# A 75-residue minibinder against a Bacteroidota SET domain-containing protein

The binder covered a surface of a SET domain-containing protein from Bacteroidota made up of a tyrosine-bearing strand, its neighbouring loops and helices, and a long helix near the C-terminus. All structures and binding outcomes here were computed, and none came from an assay.

Target sequence: MTIKPQYLEIKTSQLPGAGLGLFTRVFIPSGSLVIEYKGVVTTWEAVRDQIHNDYIYYLSSRHVIDAGPTPKALARYANDAKGIKQVPGINNNCIFKKLNGRIYIKARVDILPGSELFVSYGKQYWDTARNNAEIEKRRKEEEVREAARRQVEEEEKDKH

Starting binder sequence: DEARRSFRDLLRKARSSGVSSSDIRDLRRRFERVVRAADDDDDDDDDDDDDRAPSHPYIPQLFNLGERLAEEAAR

Predicted structure:
């Protein structure tokens, strides 16, 4: 039903700064299930404090797939072509699909051999990620301003 | 449930730290949208709706946003 793992490979993503990506060595027809999003099956309570874990797939409070501890699971490497750094001509060719309590990556168009697999994480994910980045940028700018202020204060003390 | 309790605790912390009422409502709206999408029957054939919130890492990002807003308000 799904593509055998030996026909998929991990290598540097076509998206600048995205790190590793998931690629196919074979043709994948539109509508095919590519691979299951595998990880440790756990609960929300077990992962709720891991706010920097980008590999948590939430199905319900008692059904969470955590691919963080499973670096050999291939589906976790699929990037979103419509994320923060977009490249003209690179588009999402897959979707996440829930079937019988499991999550799969499914091809939404014909995918040629050698292609990177891109899957939509959803608009709300990226809106939230952008808001987090804006706050982090403001925090870093304030740290720079505060460090500069402290240096001026230390220089004034040295004159006295 | 556990996720809803955790989120209510986050909102209480954010409110007490000085986060605006509009940001609190926005956080709540985003969370309810995700939980509602996760609770829906997902055996739908070939629905491709990018506005549906697949739960892939969105909930941790949302908690991260709430924590960051609370830290910023406390400064």
């Amino acid at each position: 039903m799904t593509i055998k793992p030996q026909y998929l490979e991990i290598k540097t993503s076509q998206l600048p700064g995205a790190g590793l990506g998931l690629f196919t060595r074979v043709f994948i027809p539109s509508g095919s299930l590519v691979i299951e999003y595998k990880g440790v099956v756990t609960t929300w309570e077990a992962v709720r404090d891991q706010i920097h874990n980008d590999y948590i797939y939430y199905l319900s409070s008692r059904h969470v797939i955590d691919a963080g501890p499973t670096p050999k699971a291939l589906a976790r490497y699929a990037n979103d072509a419509k994320g923060i750094k977009q490249v003209p001509g690179i588009n999402n060719n897959c979707i996440f699909k829930k079937l019988n309590g499991r999550i799969y990556i499914k091809a939404r168009v014909d995918i040629l051999p050698g292609s990177e697999l891109f899957v939509s994480y959803g608009k709300q994910y990226w809106d939230t990620a952008r808001n987090n980045a804006e706050i982090e940028k403001r925090r870093k700018e304030e740290e720079v301003r505060e460090a500069a202020r402290r240096q001026v204060e230390e220089e004034e003390k040295d004159k006295h | 449930d556990e996720a809803r309790r955790s989120f209510r605790d986050l909102l209480r912390k954010a409110r007490s730290s000085g986060v605006s009422s509009s940001d609190i409502r926005d956080l709540r709206r985003r969370f309810e949208r995700v939980v509602r999408a996760a609770d829906d029957d997902d055996d739908d054939d070939d629905d491709d709706d990018d506005d549906r919130a697949p739960s892939h890492p969105y909930i941790p990002q949302l908690f991260n946003l709430g924590e960051r807003l609370a830290e910023e308000a406390a400064r």

Target residues are identified as such, and all others belong to the binder.

## Trial 1

D48→F with S55→L was annotated as affinity-reducing in the prediction. In the long loop, D48 had grazed target I95, and S55 target Y57 and Y58. The variant could not be placed reliably, and such marginal contacts do not explain why.

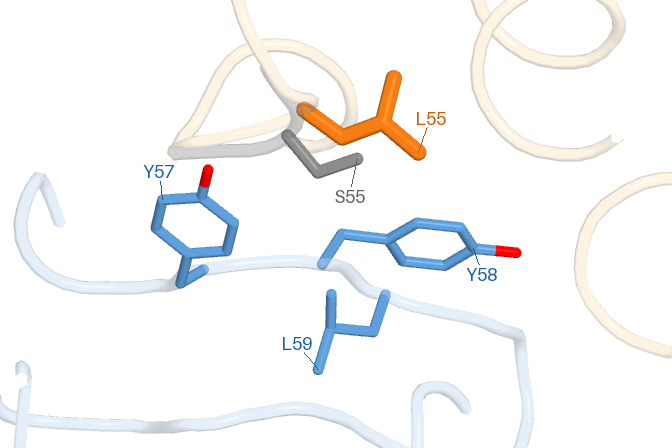
S55→L near target Y57, Y58 and L59, with the old side chain gray, the new one orange and target residues blue. Dashes in these pictures mark polar contacts in a single prediction; the description keeps to bonds found in a majority of the models.

## Trial 2

Modelling Q61→K with L65→A suggested poorer binding. In helix 3, Q61 had hydrogen-bonded to target Y125 and touched target A129, while L65 lay against target T128, N131 and N132. No dependable pose emerged, and the effects of added charge and lost bulk could not be separated.

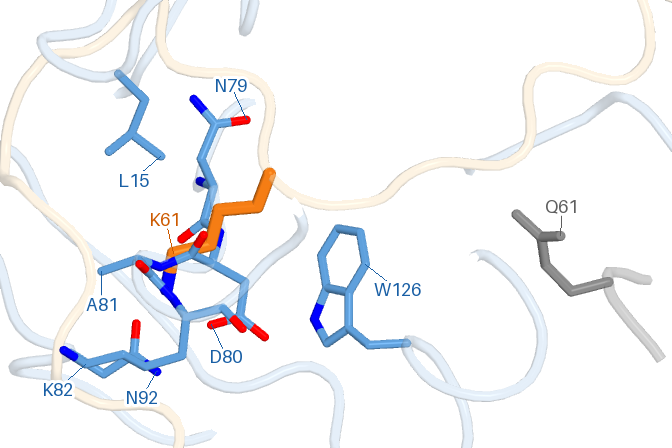
Q61→K, overlaid on the earlier pose, with target residues including N79, D80 and W126.

## Trial 3

The Q61→K variant alone was a predicted affinity-reducing change. Its placement was also uncertain. A neutral amide may suit the site beside target Y125 better than a longer, charged side chain.

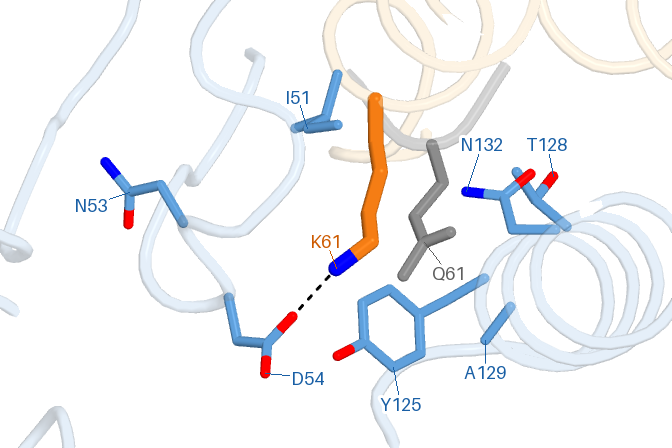
Q61→K with target D54, Y125, T128, A129 and N132.

## Trial 4

E72→I was predicted to weaken binding. E72, late in helix 3, had formed a salt bridge with target R138. Isoleucine cannot make that pairing, which may explain why no clear binding mode was found.

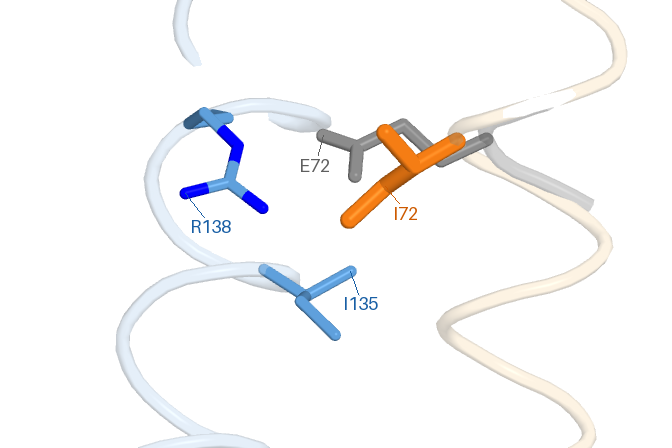
E72→I, overlaid on the earlier pose, with target I135 and R138.

## Trial 5

For this binder, S6→D was expected to help binding greatly. In helix 1, serine had hydrogen-bonded to target R48. Aspartate formed a salt bridge there and added a hydrogen bond to target W44, so a carboxylate seemed to suit both neighbours. The backbone of E2 and A3 also bonded to target S61, although D42 lost its salt bridge with target K98. This variant became the best design so far.

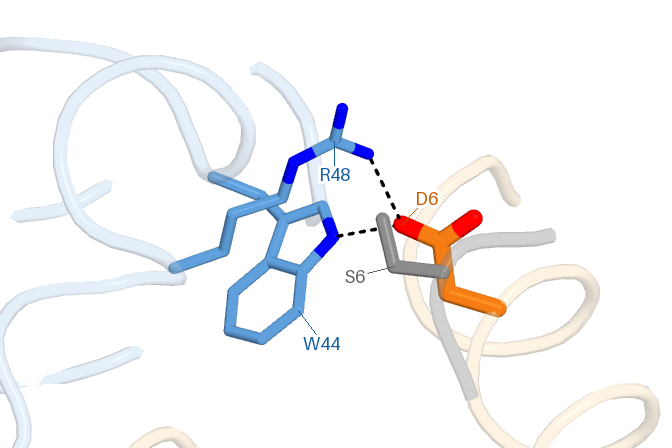
S6→D with target W44 and R48.

## Trial 6

The computed annotation for P60→L with E71→Q was roughly affinity-neutral. Both lay in helix 3. Leucine retained proline's contacts with target W44 and I56 and reached target R48, while glutamine gave up a salt bridge with target R139. The effects may have cancelled, and neither edit was kept.

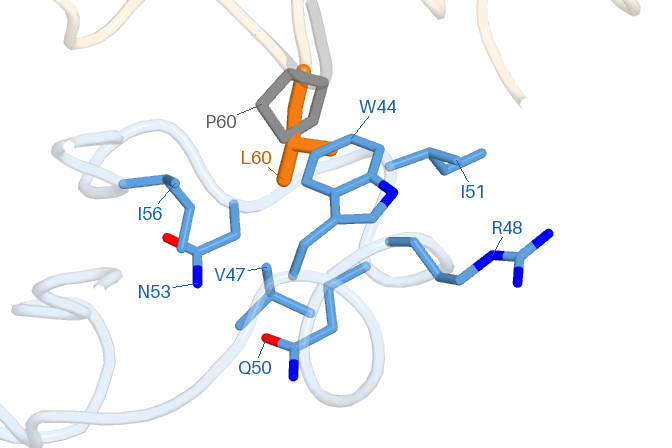
P60→L with target W44, R48 and I56.

## Trial 7

Modelling the loop edits D47→E and P57→K suggested poorer binding. Position 47 made no lasting contact in either form. Proline had rested on target Y57 and Y58, whereas lysine left target Y58, touched target F96, Y121 and Y125, and hydrogen-bonded to target Y37 and the target D54 backbone. These additions perhaps failed to offset the loss of proline's rigidity and of helix 1's backbone bonds to target S61.

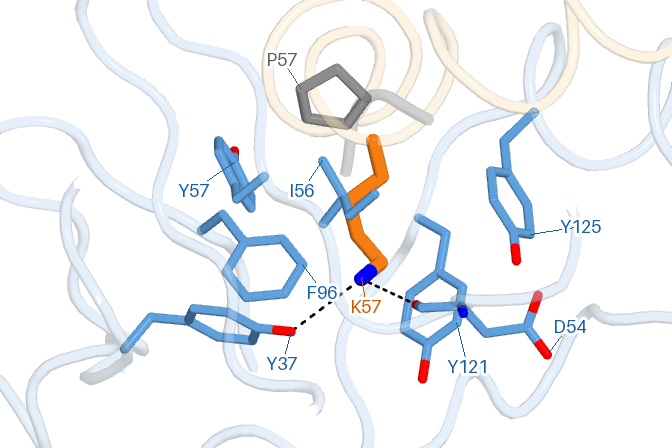
P57→K with target Y37, D54, Y57, F96, Y121 and Y125.

## Trial 8

The L65→H variant was a strongly affinity-reducing change in the model. Leucine had nestled against target T128 and N131, and the histidine variant had no reliable pose. A rigid, polar ring probably fitted this helix face less well than an aliphatic side chain.

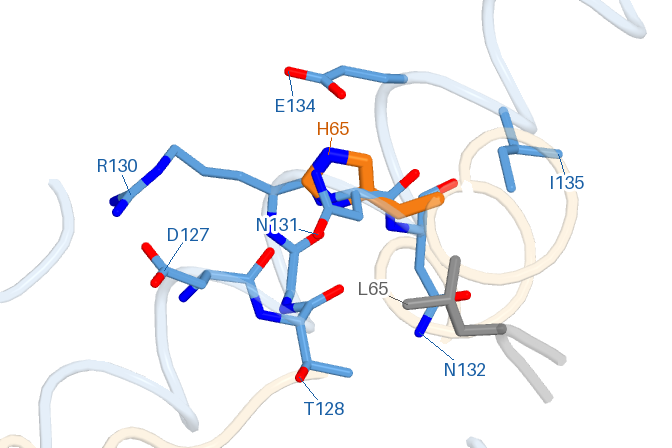
L65→H, overlaid on the earlier pose, with target T128, N131, N132 and I135.

## Trial 9

D50→E with N64→E was predicted to strengthen binding. In the loop, D50 had lacked a stable partner, but the longer glutamate reached target N92 and formed a salt bridge with target R108. In helix 3, E64 lay against target N132, giving up asparagine's hydrogen bond to it and a contact with target I51. The salt bridge was a plausible contributor, though neither edit was tested alone. Both were carried forward.

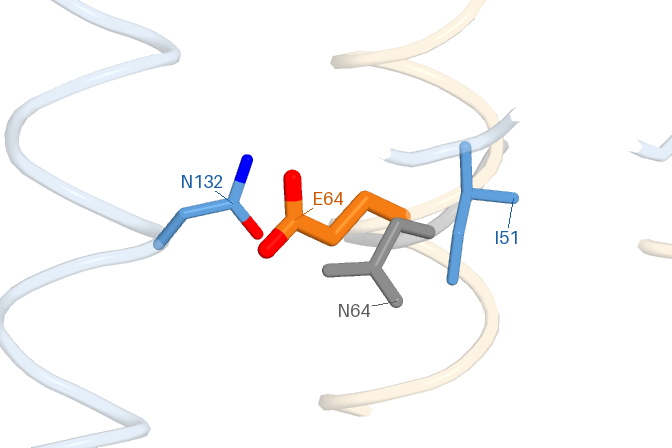
N64→E with target I51 and N132.

## Trial 10

Y58→R with R68→F was expected to hinder binding severely. The binder's loop residue Y58 had sat among target N53, D54, I56 and Y125, hydrogen-bonding to the target N53 backbone. R68, in helix 3, had formed a salt bridge with target E136. The complex could not be modelled with confidence, and either replacement might have been responsible.

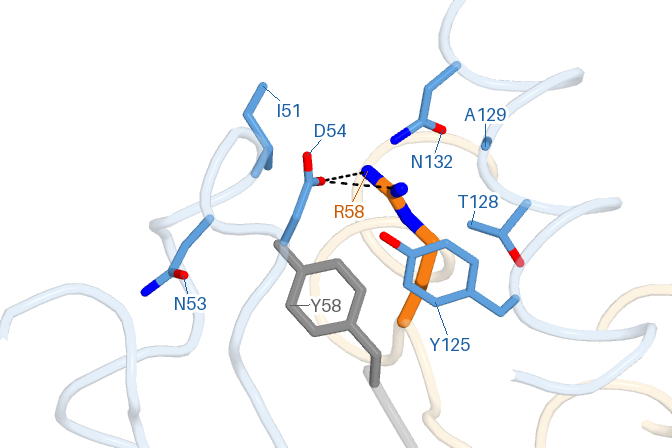
Binder Y58→R with target N53, D54 and Y125.

## Trial 11

R33→Y with D42→G was annotated as affinity-reducing in the prediction. In helix 2, tyrosine still touched target Q124 but lacked arginine's hydrogen bond to it. In the loop, glycine preserved a backbone bond to target K97 but lost contact with target K98. Either loss, or a floppier loop, could have contributed.

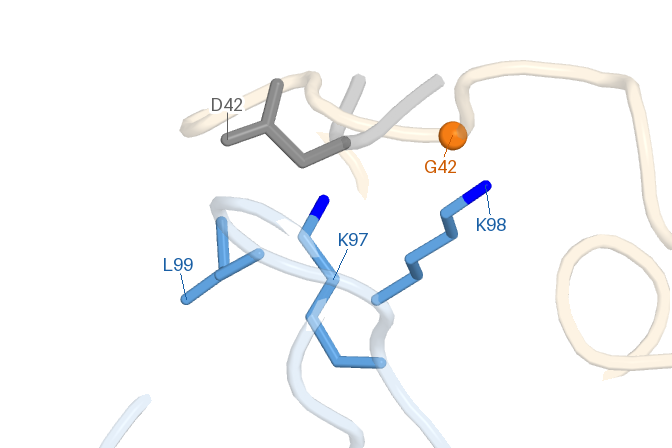
D42→G with target K97, K98 and L99.

## Trial 12

Modelling E2→Q with E64→T suggested poorer binding than for the best design so far. Glutamine removed a like-charge approach between helix 1 and target E45 and touched target W44, while threonine stayed against target N132. These contacts did not explain the decline, although R33 and Q61 lost hydrogen bonds to target Q124 and Y125, respectively.

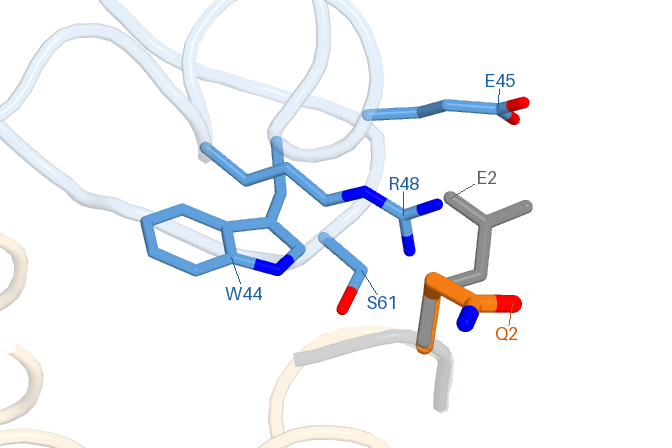
E2→Q with target W44, E45, R48 and S61.

## Trial 13

The R68→P variant was predicted to be a strongly affinity-reducing change. Arginine had lain along target N132, I135 and E136, and no trustworthy pose remained without it. Proline cannot form the salt bridge to target E136 and probably also distorted helix 3.

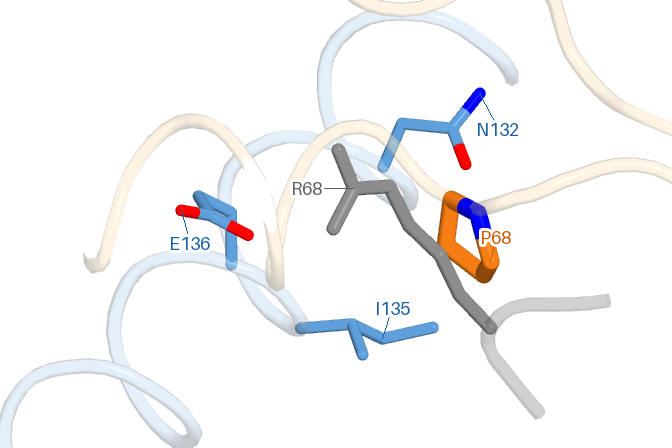
R68→P, overlaid on the earlier pose, with target N132, I135 and E136.

## Trial 14

D48→S with R68→F greatly weakened predicted binding. Serine lost only a glancing contact with target R108. Phenylalanine still touched target N132 and I135 and removed a like-charge approach to target R139, but forfeited the salt bridge with target E136. Every replacement of R68 lacked that pairing, suggesting it mattered, although phenylalanine was never tested alone.

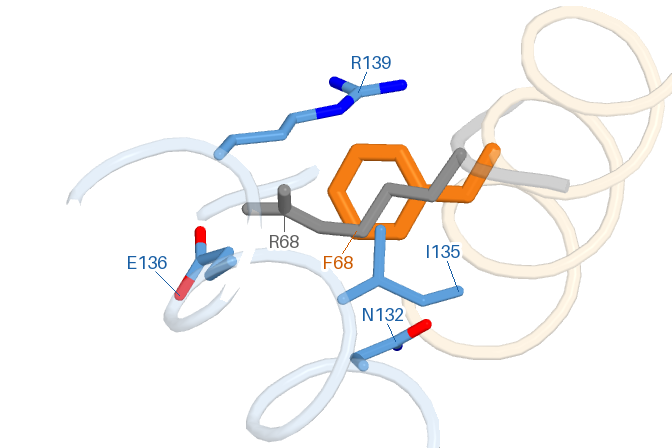
R68→F with target N132, I135, E136 and R139.

## Trial 15

D39→E with P54→A was expected to help binding. In helix 2, D39 had only brushed target L59 and K98, whereas glutamate hydrogen-bonded to target Y58 and touched target S60. In the loop, alanine gave up a faint contact with target Y121. Glutamate's extra reach may have helped, but the edits were not separated. Both entered the best design so far.

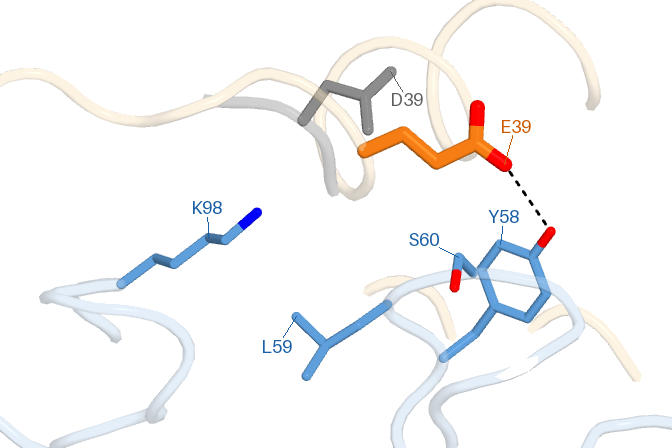
D39→E with target Y58, L59, S60 and K98.

## Trial 16

The computed annotation for H56→G with Q61→K was affinity-reducing. The loop histidine had nestled among target Y57, F96, Y121 and Y125, while glycine made only a backbone bond to target Y58. K61 gained a salt bridge with target D54 but lost glutamine's bond to the target Y125 backbone. The new charge pair apparently did not compensate for the losses.

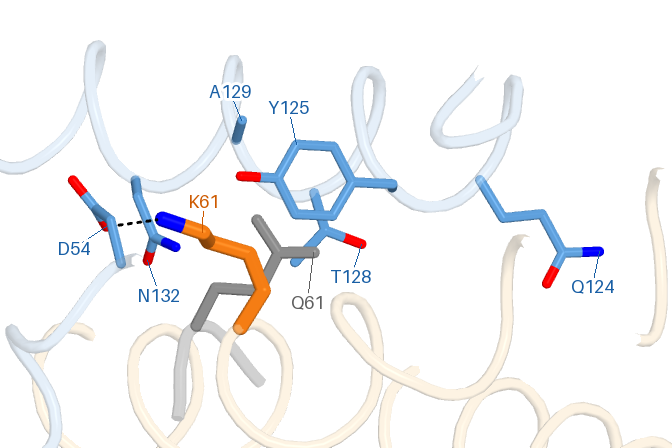
Q61→K with target D54, Y125, A129 and N132.

## Trial 17

Modelling E2→V with P57→K suggested poorer binding. Valine kept the backbone bond to target S61 and removed the charge near target E45. Lysine again reached target F96, Y121 and Y125, but lost proline's packing and backbone bond with target Y58. Leaving that strand residue may have been costly, though P57→K was never isolated.

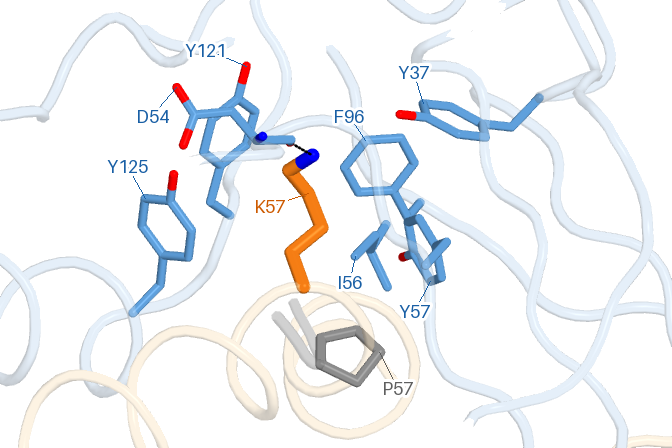
P57→K with target Y37, D54, Y57, F96, Y121 and Y125.

## Trial 18

The E2→K, L65→G variant was a strongly affinity-reducing change in the model, with no settled pose. Lysine might have complemented target E45, but glycine removed the side chain covering target T128, N131 and N132 and tends to destabilize helices. The individual effects were unresolved.

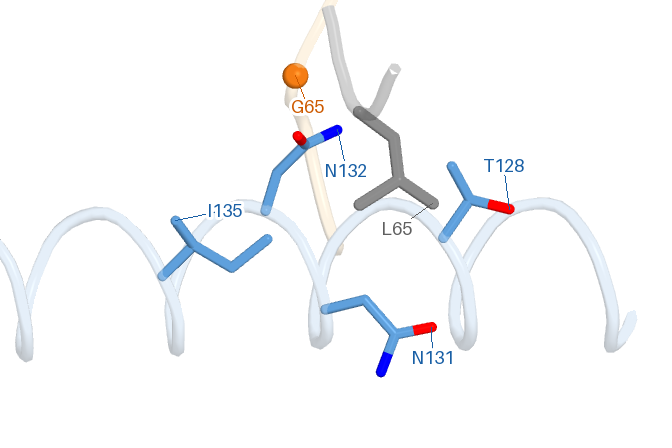
L65→G, overlaid on the earlier pose, with target T128, N131, N132 and I135.

## Final design and target preferences

The best design overall came from trial 15 and carried S6→D, D39→E, D50→E, P54→A and N64→E. It had a confidently modelled interface and far better predicted binding than the start.

Final binder sequence: DEARRDFRDLLRKARSSGVSSSDIRDLRRRFERVVRAAEDDDDDDDDDDEDRAASHPYIPQLFELGERLAEEAAR

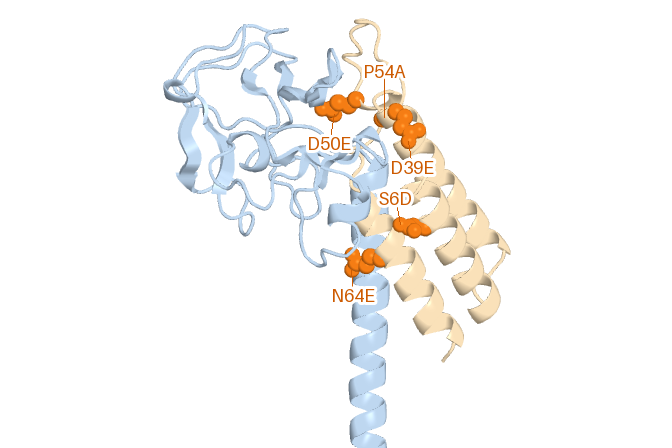
The final complex, with the target pale blue, the binder pale orange and side chains differing from the start as orange spheres.

The predictions favored acidic residues within reach of the target's arginines. The clearest case was D6, beside target R48 and W44, followed by E72 at target R138. E50 at target R108 and E39 at target Y58 were supported only as members of paired edits.

Along the target's long helix, the predictions favored a neutral amide at binder position 61, leucine at 65 and arginine at 68, facing target E136. In the loop, they favored retaining H56, P57 and Y58 against the target's aromatic residues, although that evidence also came from pairs.

The models argued against lysine at binder positions 57 and 61, small or polar replacements at 65, proline or phenylalanine at 68, and isoleucine at 72. Variants that removed the like charge near target E45 showed no predicted gain, and additional contacts alone did not ensure one.